Designing a minibinder against a Belliella thioredoxin-like protein

The starting design is a minibinder of 85 residues that rests its second and third helices on a mostly helical patch of the target, a thioredoxin-like fold domain-containing protein from Belliella. Every structure and ranking here is computed, not measured in an assay.

Target, possibly one domain of the protein: MFLVVLLVSTFACTSQNTHKEEFGKLVDLLADQMSDEIEAVVIIPLENACSSCSQMTIVKLPRMEEIEKSSIHLIFTARSGKLIEETLTDAGLEDFQIQKDPKYEAWKMGMVDNNPSYYLLKGGKLIEKGGITFENVDEQLLKISKHLEKS

Starting design: NEKRRFREELLEFMEEFFEIMKLMERMERLKGGKDFKFDEREFNKLMLRMFRRGKDSENYEELEKIFEKMMKYKDEIYQKYKRQQ

A model of the two together, with the target as the first chain:
């Protein structure tokens, strides 16, 4: 009971302050790859405790239909560029915008942990940041897809 | 024929996967698992490859459910195995 209440309260307060801080991190990470067209960013760690969370995200991303691929930006983060290249070889993500983060910068900046992270953007602002777990991959990808279809 | 070959290769992959998971469970019980190594990086690579090859399958949704079960089972066994370390 108390843990659930505390978590909800913490998310509400952190969400207000974190949105500006997290958006700043996102701008720093994307740097010159930031674009007005980008309305979602998904960060996929490859050396994380929940490898199945990352793998199922990778497998299900190509099923996003009826979206403008220029509106979604994928970041693969790891300690090794070779691991990123090996993963992308069979990932089926050739049509997506992909940024490689072979120095694990996204993790170092606290933008991702053991799960992939997503960012929803609108009007140059961060609307929502969240995590993708093995249990909610379908739900989160649907949420991202619906966000990208809105105009 | 391509569909039959893919199904055969998928079955071989699944059989190998479950045999490895059974070995990991056995090594946990015997406390002799120090020499057994599960290459999660190689497993993840092979899994993506099988998914890519099965993309155009008539039973793609069933394939997805199979791999979700495999990944869930892997996580359960792997966590037990790592706790012995």
């Amino acid at each position: 009971m108390f843990l659930v209440v505390l978590l909800v309260s913490t998310f509400a307060c952190t969400s207000q302050n974190t949105h500006k801080e997290e958006f700043g991190k996102l701008v720093d990470l994307l740097a010159d790859q930031m674009s007005d067209e980008i309305e979602a960013v998904v960060i996929i760690p490859l050396e994380n405790a929940c490898s199945s969370c990352s793998q199922m995200t990778i497998v299900k991303l190509p099923r996003m239909e009826e979206i403008e691929k220029s509106s979604i930006h994928l970041i693969f983060t790891a300690r090794s560029g070779k691991l990123i290249e090996e993963t992308l070889t069979d990932a089926g993500l050739e049509d997506f915008q992909i940024q490689k983060d072979p120095k694990y910068e996204a993790w170092k900046m606290g933008m991702v942990d053991n799960n992939p992270s997503y960012y929803l953007l609108k009007g140059g602002k961060l609307i929502e940041k969240g995590g993708i777990t093995f249990e909610n991959v379908d739900e989160q990808l649907l949420k991202i897809s619906k966000h990208l279809e809105k105009s | 024929n391509e569909k039959r070959r893919f199904r055969e290769e998928l079955l071989e992959f699944m059989e190998e996967f479950f045999e490895i998971m059974k070995l990991m469970e056995r090594m946990e019980r015997l406390k002799g698992g120090k020499d057994f190594k599960f290459d999660e990086r190689e497993f993840n690579k092979l899994m993506l490859r099988m998914f890519r090859r099965g993309k155009d399958s008539e039973n793609y949704e069933e394939l997805e459910k199979i791999f979700e079960k495999m990944m869930k089972y892997k996580d359960e066994i792997y966590q037990k195995y790592k706790r012995q370390q």

The binder's second helix runs from the target's Ser51 and Gln55 across Ile58 and Val59 to the acidic Glu86 and Asp90. Its third helix meets the target's Met56, Lys60, Arg63 and Phe134. Each round makes replacements in the working design, the best so far, and is compared with it.

What do L48M, R49L, F51W and E64W do in round 1? On the target, Leu48 contacts Ile58, Thr87 and Asp90, Arg49 pairs with Asp90, Phe51 touches Val59, and Glu64 pairs with Lys60 and Arg63.

Prediction: The variant ranks far lower, with no reliable binding pose. Lost salt bridges and two bulky tryptophans are both plausible causes.

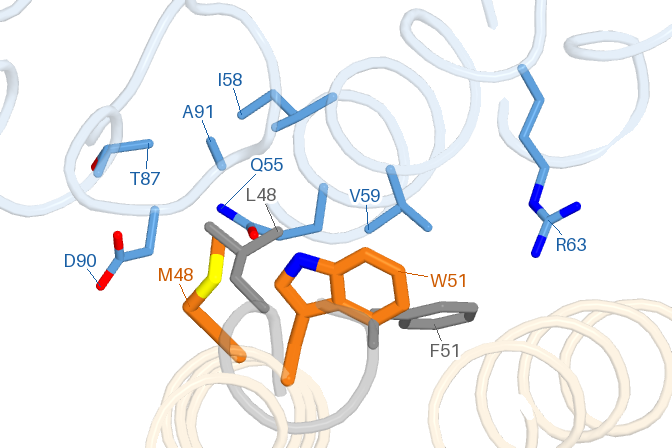
L48M and F51W near the target's Ile58, Val59 and Asp90, with old side chains gray, new ones orange and target residues blue. In every panel, a dashed line is a polar contact in that particular model; the text counts only contacts that most of the models share.

How do K45R and F51A fare in round 2? Lys45 only grazes the target's Asp90, while Phe51 lies against its Val59.

Prediction: The pair ranks higher and becomes the working design. Arg45 lies along the target's Glu86 and forms a salt bridge with Asp90, and the small Ala51 still touches Val59. Arginine's broad charged tip may suit these acids, though either replacement could be responsible.

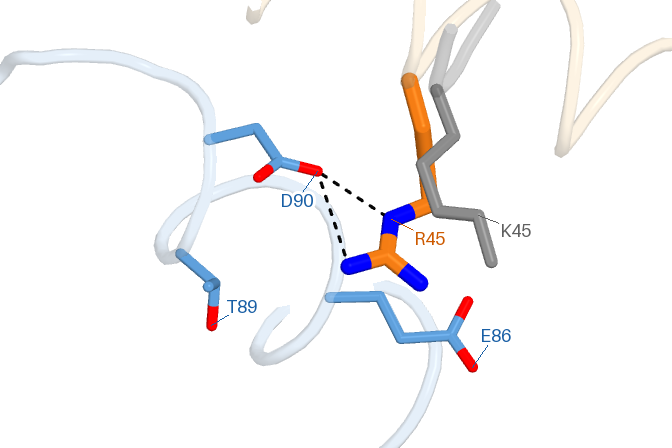
K45R beside the target's Glu86, Thr89 and Asp90.

What happens with R45Q in round 3? Arg45 contacts the target's Glu86 and pairs with its Asp90.

Prediction: It ranks lower. Gln45 hydrogen-bonds to Glu86 but has no charge to offer Asp90, which suggests that the salt bridge is worth more than a neutral polar contact.

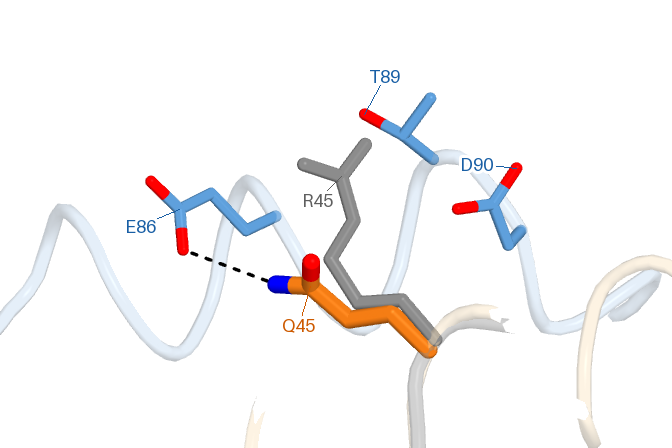
R45Q with the target's Glu86, Thr89 and Asp90.

Where do L48Q and E64V leave the design in round 4? Leu48 sits against the target's Ile58 and Asp90, and Glu64 pairs with its Lys60.

Prediction: The ranking falls far lower, and the binder has no dependable placement. A polar amide may be a poor neighbor for Ile58, and valine's branching near the backbone is awkward in a helix, but the two effects cannot be separated.

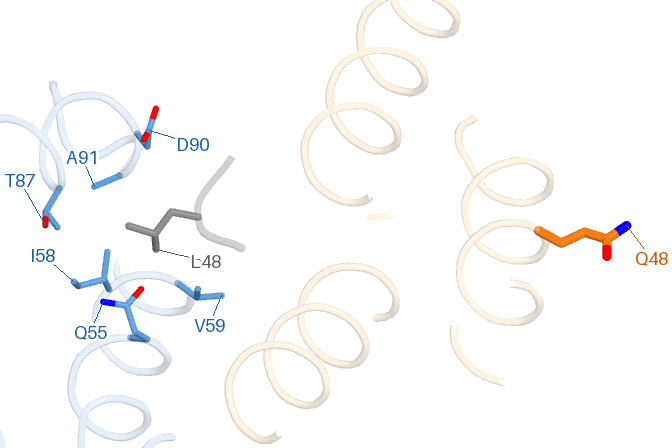
L48Q, overlaid on the earlier pose, near the target's Ile58, Thr87 and Asp90.

What comes of N44D in round 5? Asn44 hydrogen-bonds to the target's Ser51 and touches its Gln55.

Prediction: This one ranks lower. Asp44 keeps both contacts, but the binder's Arg41 loses its salt bridge to the target's Glu86. The added negative charge may compete for that arginine or sit poorly near the target's acids.

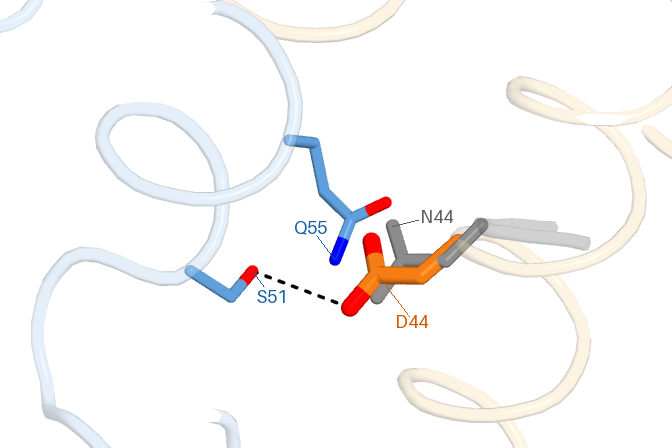
N44D next to the target's Ser51 and Gln55.

How does the interface respond to M71K in round 6? Met71 nestles among the target's Ser52, Gln55 and Phe134.

Prediction: The design ranks far lower and finds no convincing pose. Lysine is about as long as methionine, so the likely problem is placing a charge in an uncharged spot beside an aromatic ring.

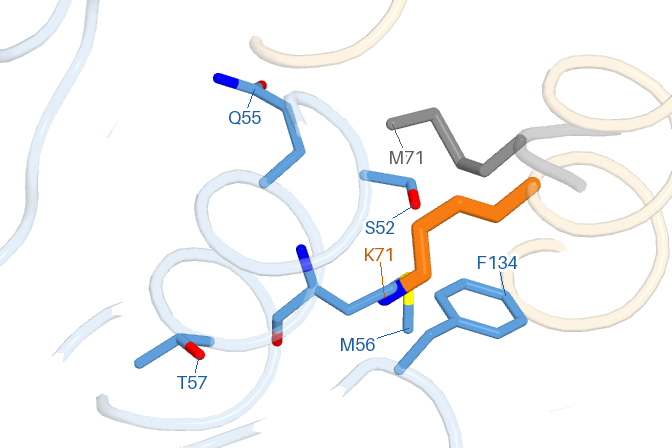
M71K, overlaid on the earlier pose, among the target's Ser52, Gln55, Met56 and Phe134.

What does E40T do in round 7? Glu40 makes a hydrogen bond to the target's Ser51.

Prediction: It ranks far lower, leaving the pose uncertain. Threonine may be too short to reach the serine and is less comfortable in a helix, though that lone contact hardly explains so large a drop.

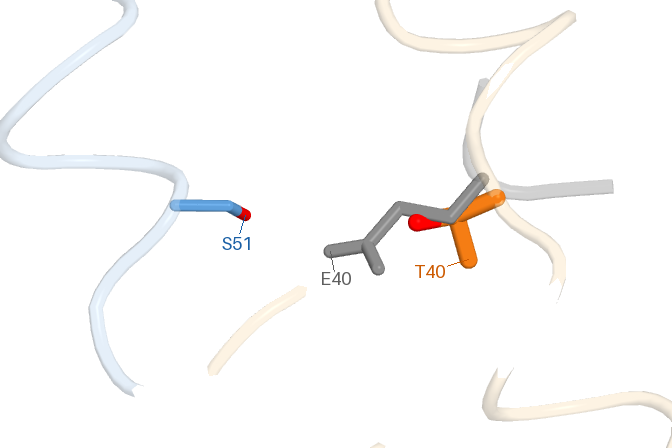
E40T and the target's Ser51.

How do N44H and R49K play out in round 8? Asn44 meets the target's Ser51 and Gln55, and Arg49 forms a salt bridge with its Asp90.

Prediction: Together they rank far lower, with no trustworthy pose. Histidine may crowd the asparagine's site, or lysine may fail to reproduce arginine's hydrogen bonds despite having the same charge.

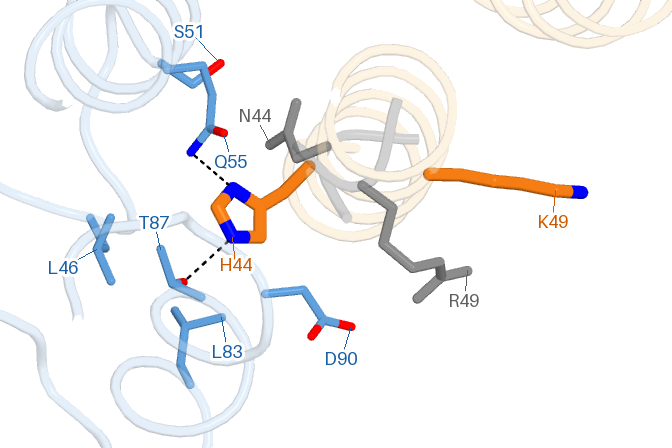
N44H and R49K with the target's Ser51, Gln55 and Asp90.

What is the effect of E64L in round 9? Glu64 lies against the target's Lys60 and forms a salt bridge with it.

Prediction: The variant ranks higher and is carried forward. Leu64 touches the target's Lys60 and Arg63, probably along their greasy stems. The binder's Met47, Leu48 and Lys55 also gain contacts with the target's Gln55, Ala91 and Pro62, respectively. A snug, helix-friendly side chain seems to outweigh the exposed salt bridge. Valine and tryptophan were tried here only alongside other replacements, so their own effects are unknown.

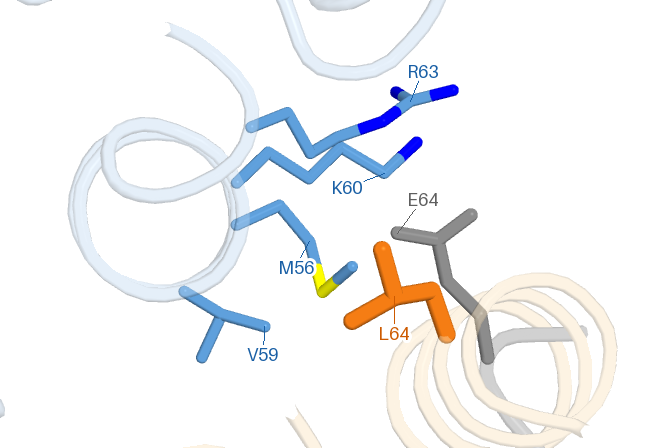
E64L near the target's Val59, Lys60 and Arg63.

What follows from R41I, R49L, E61M and E68Y in round 10? The old residues form salt bridges with the target's Glu86, Asp90, Arg63 and Lys60, in that order. Arg41 also touches the target's Leu83, and Glu68 sits near the like charge of its Asp138.

Prediction: The set ranks far lower and yields no reliable pose. Stripping so much charge pairing at once probably costs more than the new hydrophobic surface returns.

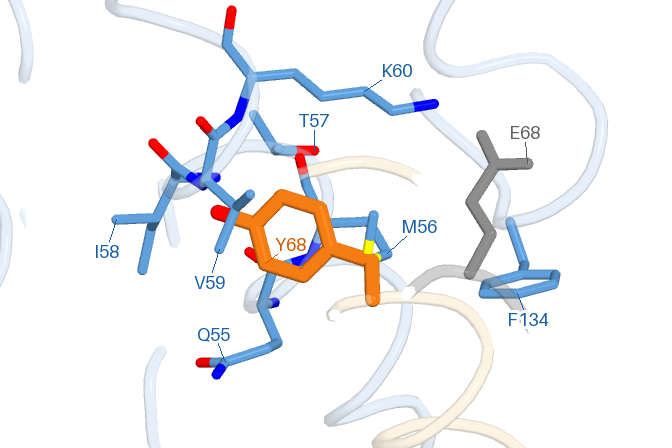
E68Y, overlaid on the earlier pose, near the target's Met56, Lys60 and Phe134.

How do R41Q and K55R compare in round 11? Arg41 touches the target's Leu83 and pairs with Glu86, while Lys55, in a binder loop, touches the target's Pro62 and pairs with Glu65.

Prediction: The ranking is about level, and the working design stays. Both salt bridges go, but Gln41 keeps Leu83, and Arg55 keeps Pro62 and hydrogen-bonds to the backbone of the target's Gly92. The binder's Arg45 now pairs with Glu86, perhaps covering for Arg41.

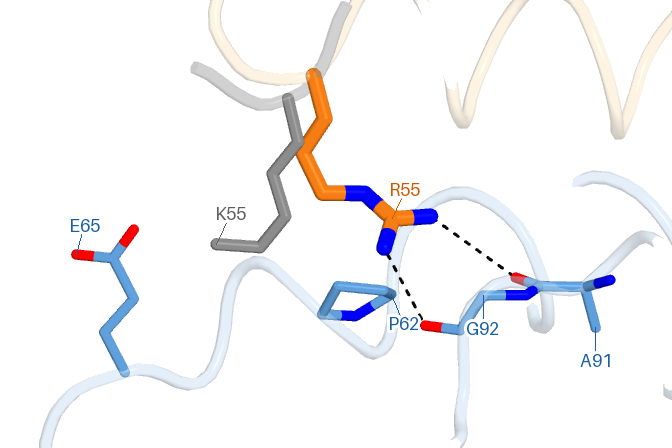
K55R with the target's Pro62, Glu65 and Gly92.

What do K3G, D35E, Y60D and K72R bring in round 12? Lys3 and Asp35 have no lasting contact with the target, Tyr60 rests on its Arg63, and Lys72 on its Phe134.

Prediction: This combination ranks higher and becomes the working design. Asp60 forms a salt bridge with the target's Arg63, as the binder's Glu61 gives up its own. Arg72 stays on Phe134 and adds a salt bridge to the target's Glu135. Gly3 and Glu35 remain out of contact, so the new charge pairs are the likeliest explanation, though none is tested alone.

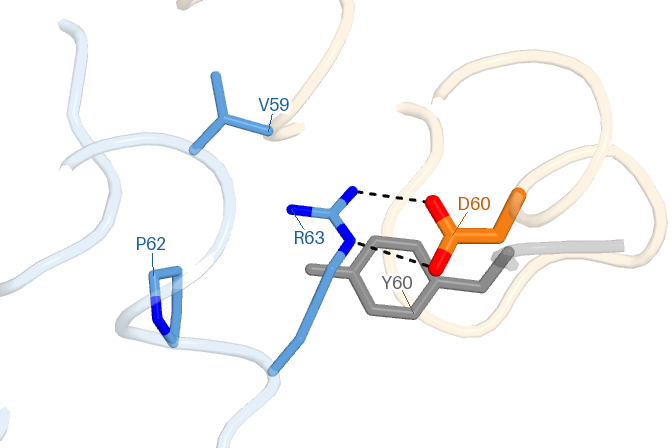
Y60D beside the target's Val59, Pro62 and Arg63.

Where do F6P and K55R land in round 13? Phe6, in the first helix, makes no steady contact with the target, and Lys55 lies on the target's Pro62 and Arg63.

Prediction: They rank lower. Arg55 keeps those contacts and again reaches the backbone of the target's Gly92, while Pro6 stays off the interface. Since K55R was part of a neutral result earlier, suspicion falls on proline disrupting the binder's helix.

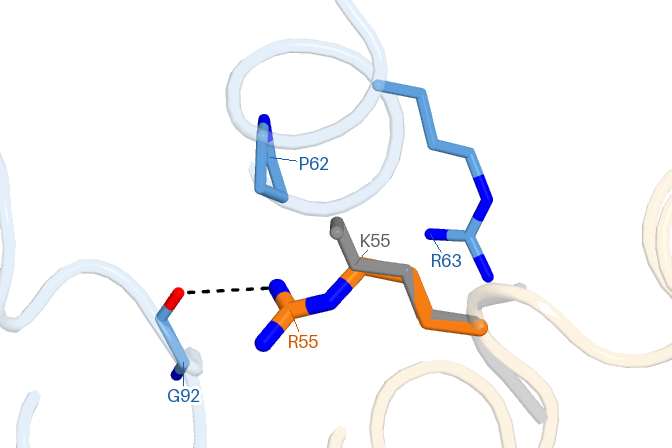
K55R near the target's Pro62, Arg63 and Gly92.

What about M47F, A51Y, L64F and R72M in round 14? On the target, Met47 touches Gln55, Ala51 meets Val59 and Arg63, Leu64 lies on Arg63, and Arg72 engages Phe134 and Glu135.

Prediction: The result ranks far lower. Phe47 only brushes the target, although Tyr51 and Phe64 both contact its Val59. Met72 loses Glu135, and the binder's Arg45 and Leu48 lose their hold on the target's Asp90 and Ile58. The added rings may wedge the second helix out of position.

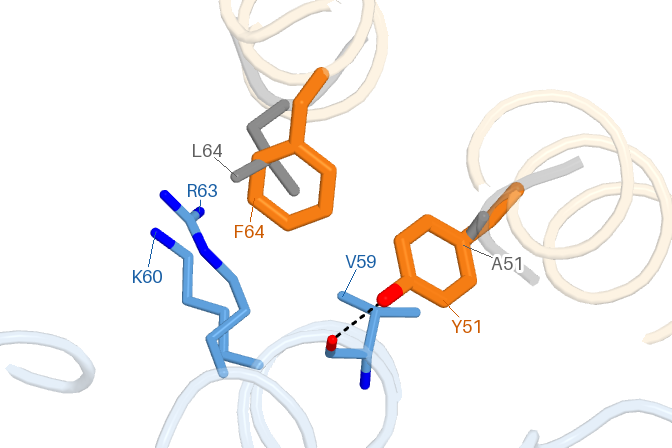
L64F and A51Y with the target's Val59, Lys60 and Arg63.

How do R45K, L48N, A51W and R52H fare in round 15? On the target, Arg45 meets Glu86 and Asp90, Leu48 meets Ile58 and Asp90, and Ala51 meets Val59 and Arg63. Arg52 touches Gly92, hydrogen-bonds to the Thr89 backbone and pairs with Glu94.

Prediction: Ranking far lower, this variant has no settled pose. It removes arginines from the acidic patch, makes position 48 polar and enlarges position 51, and any of these could contribute.

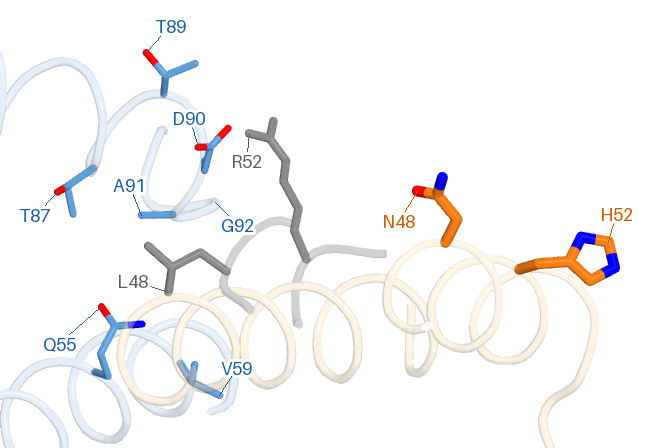
L48N and R52H, overlaid on the earlier pose, near the target's Thr89, Asp90 and Gly92.

What does F67W change in round 16? Phe67 rests against the target's Met56.

Prediction: The design ranks lower. Trp67 spreads across the target's Gln55, Met56 and Val59, but the binder's Met47 loses Gln55, and Met71 shifts from Met56 to Gln55. The larger ring may displace its neighbors, so broader contact need not mean a better fit.

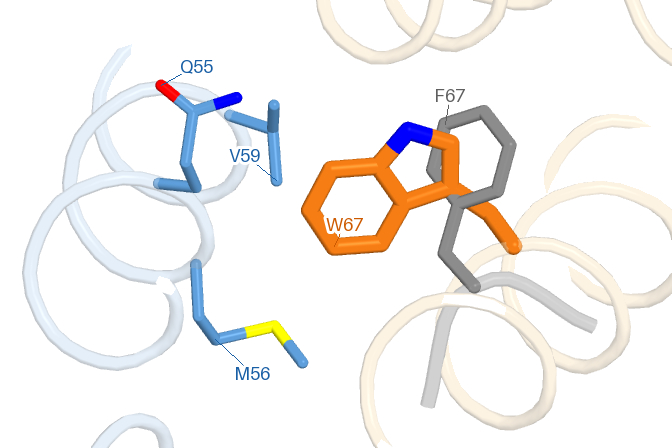
F67W against the target's Gln55, Met56 and Val59.

What happens with R45E and D75N in round 17? Arg45 engages the target's Glu86 and Asp90, and Asp75 hydrogen-bonds to its Ser52.

Prediction: The pair ranks far lower, with no credible pose. Glutamate would probably be repelled by the target's acids, consistent with the drop for glutamine at position 45. The share due to D75N is unknown.

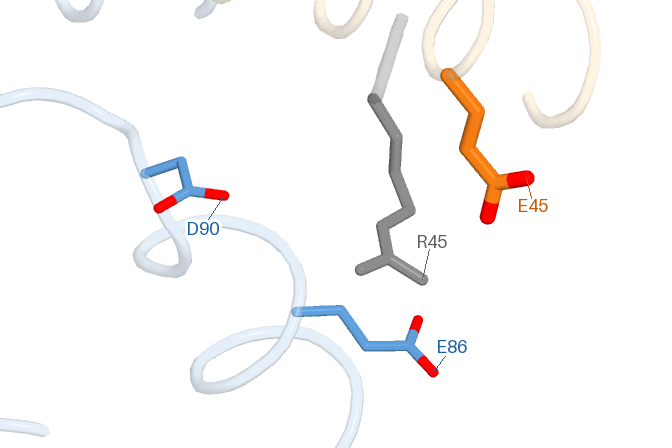
R45E with the target's Glu86 and Asp90.

How do M47Y and R72Y turn out in round 18? Met47 touches the target's Gln55, while Arg72 lies on its Phe134 and pairs with Glu135.

Prediction: These replacements rank lower. Tyr47 contacts the target's Val59 instead of Gln55, and Tyr72 keeps Phe134 without the salt bridge. Either the lost charge pair or the extra bulk could account for it.

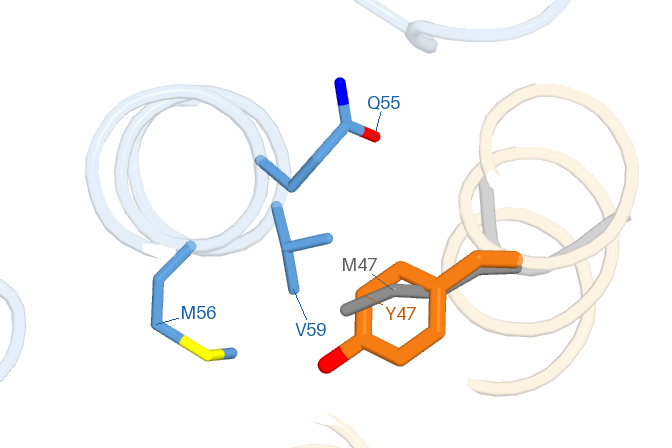
M47Y near the target's Gln55, Met56 and Val59.

The best design overall comes from round 12 and carries K3G, D35E, K45R, F51A, Y60D, E64L and K72R. It ranks far higher than the start, and its interface is predicted with confidence.

Final design: NEGRRFREELLEFMEEFFEIMKLMERMERLKGGKEFKFDEREFNRLMLRMARRGKDSENDEELLKIFEKMMRYKDEIYQKYKRQQ

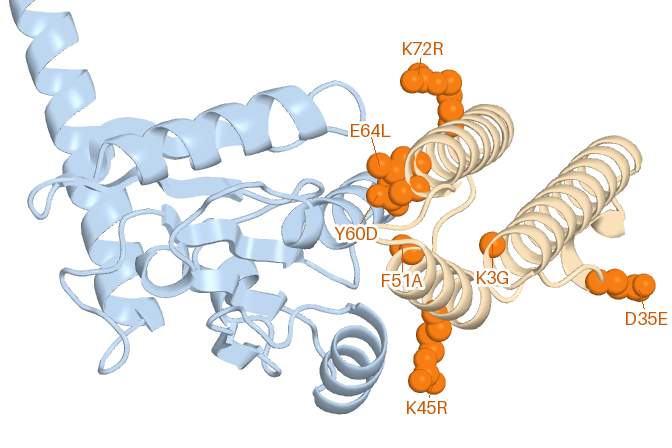
The final complex, with the target pale blue, the binder pale orange and the side chains that differ from the start as orange spheres.

What does this target want from a binder? The predictions favor arginines facing its acidic patch of Glu86, Asp90 and Glu94. The evidence is clearest at binder position 45, with 49 and 52 supported by contacts and combined replacements, while 41 seems more forgiving. In the middle, they favor modest hydrophobic side chains: Met47, Leu48 and Ala51 along the target's Gln55, Ile58 and Val59, Leu64 on its Arg63, and Phe67 and Met71 around its Met56 and Phe134.

At the edges, the favored design keeps Glu40 and Asp75 for the target's Ser51 and Ser52, a neutral Asn44 by its Gln55, Asp60 for its Arg63 and Arg72 for its Glu135. The predictions argue against a positive charge at binder position 71, a negative one at 44, losing the positive charge at 45, threonine at 40 and tryptophan at 67. Less certainly, they also disfavor polar residues at 48, large rings at 47 and 51, proline in the first helix, and trading several salt bridges for hydrophobic bulk.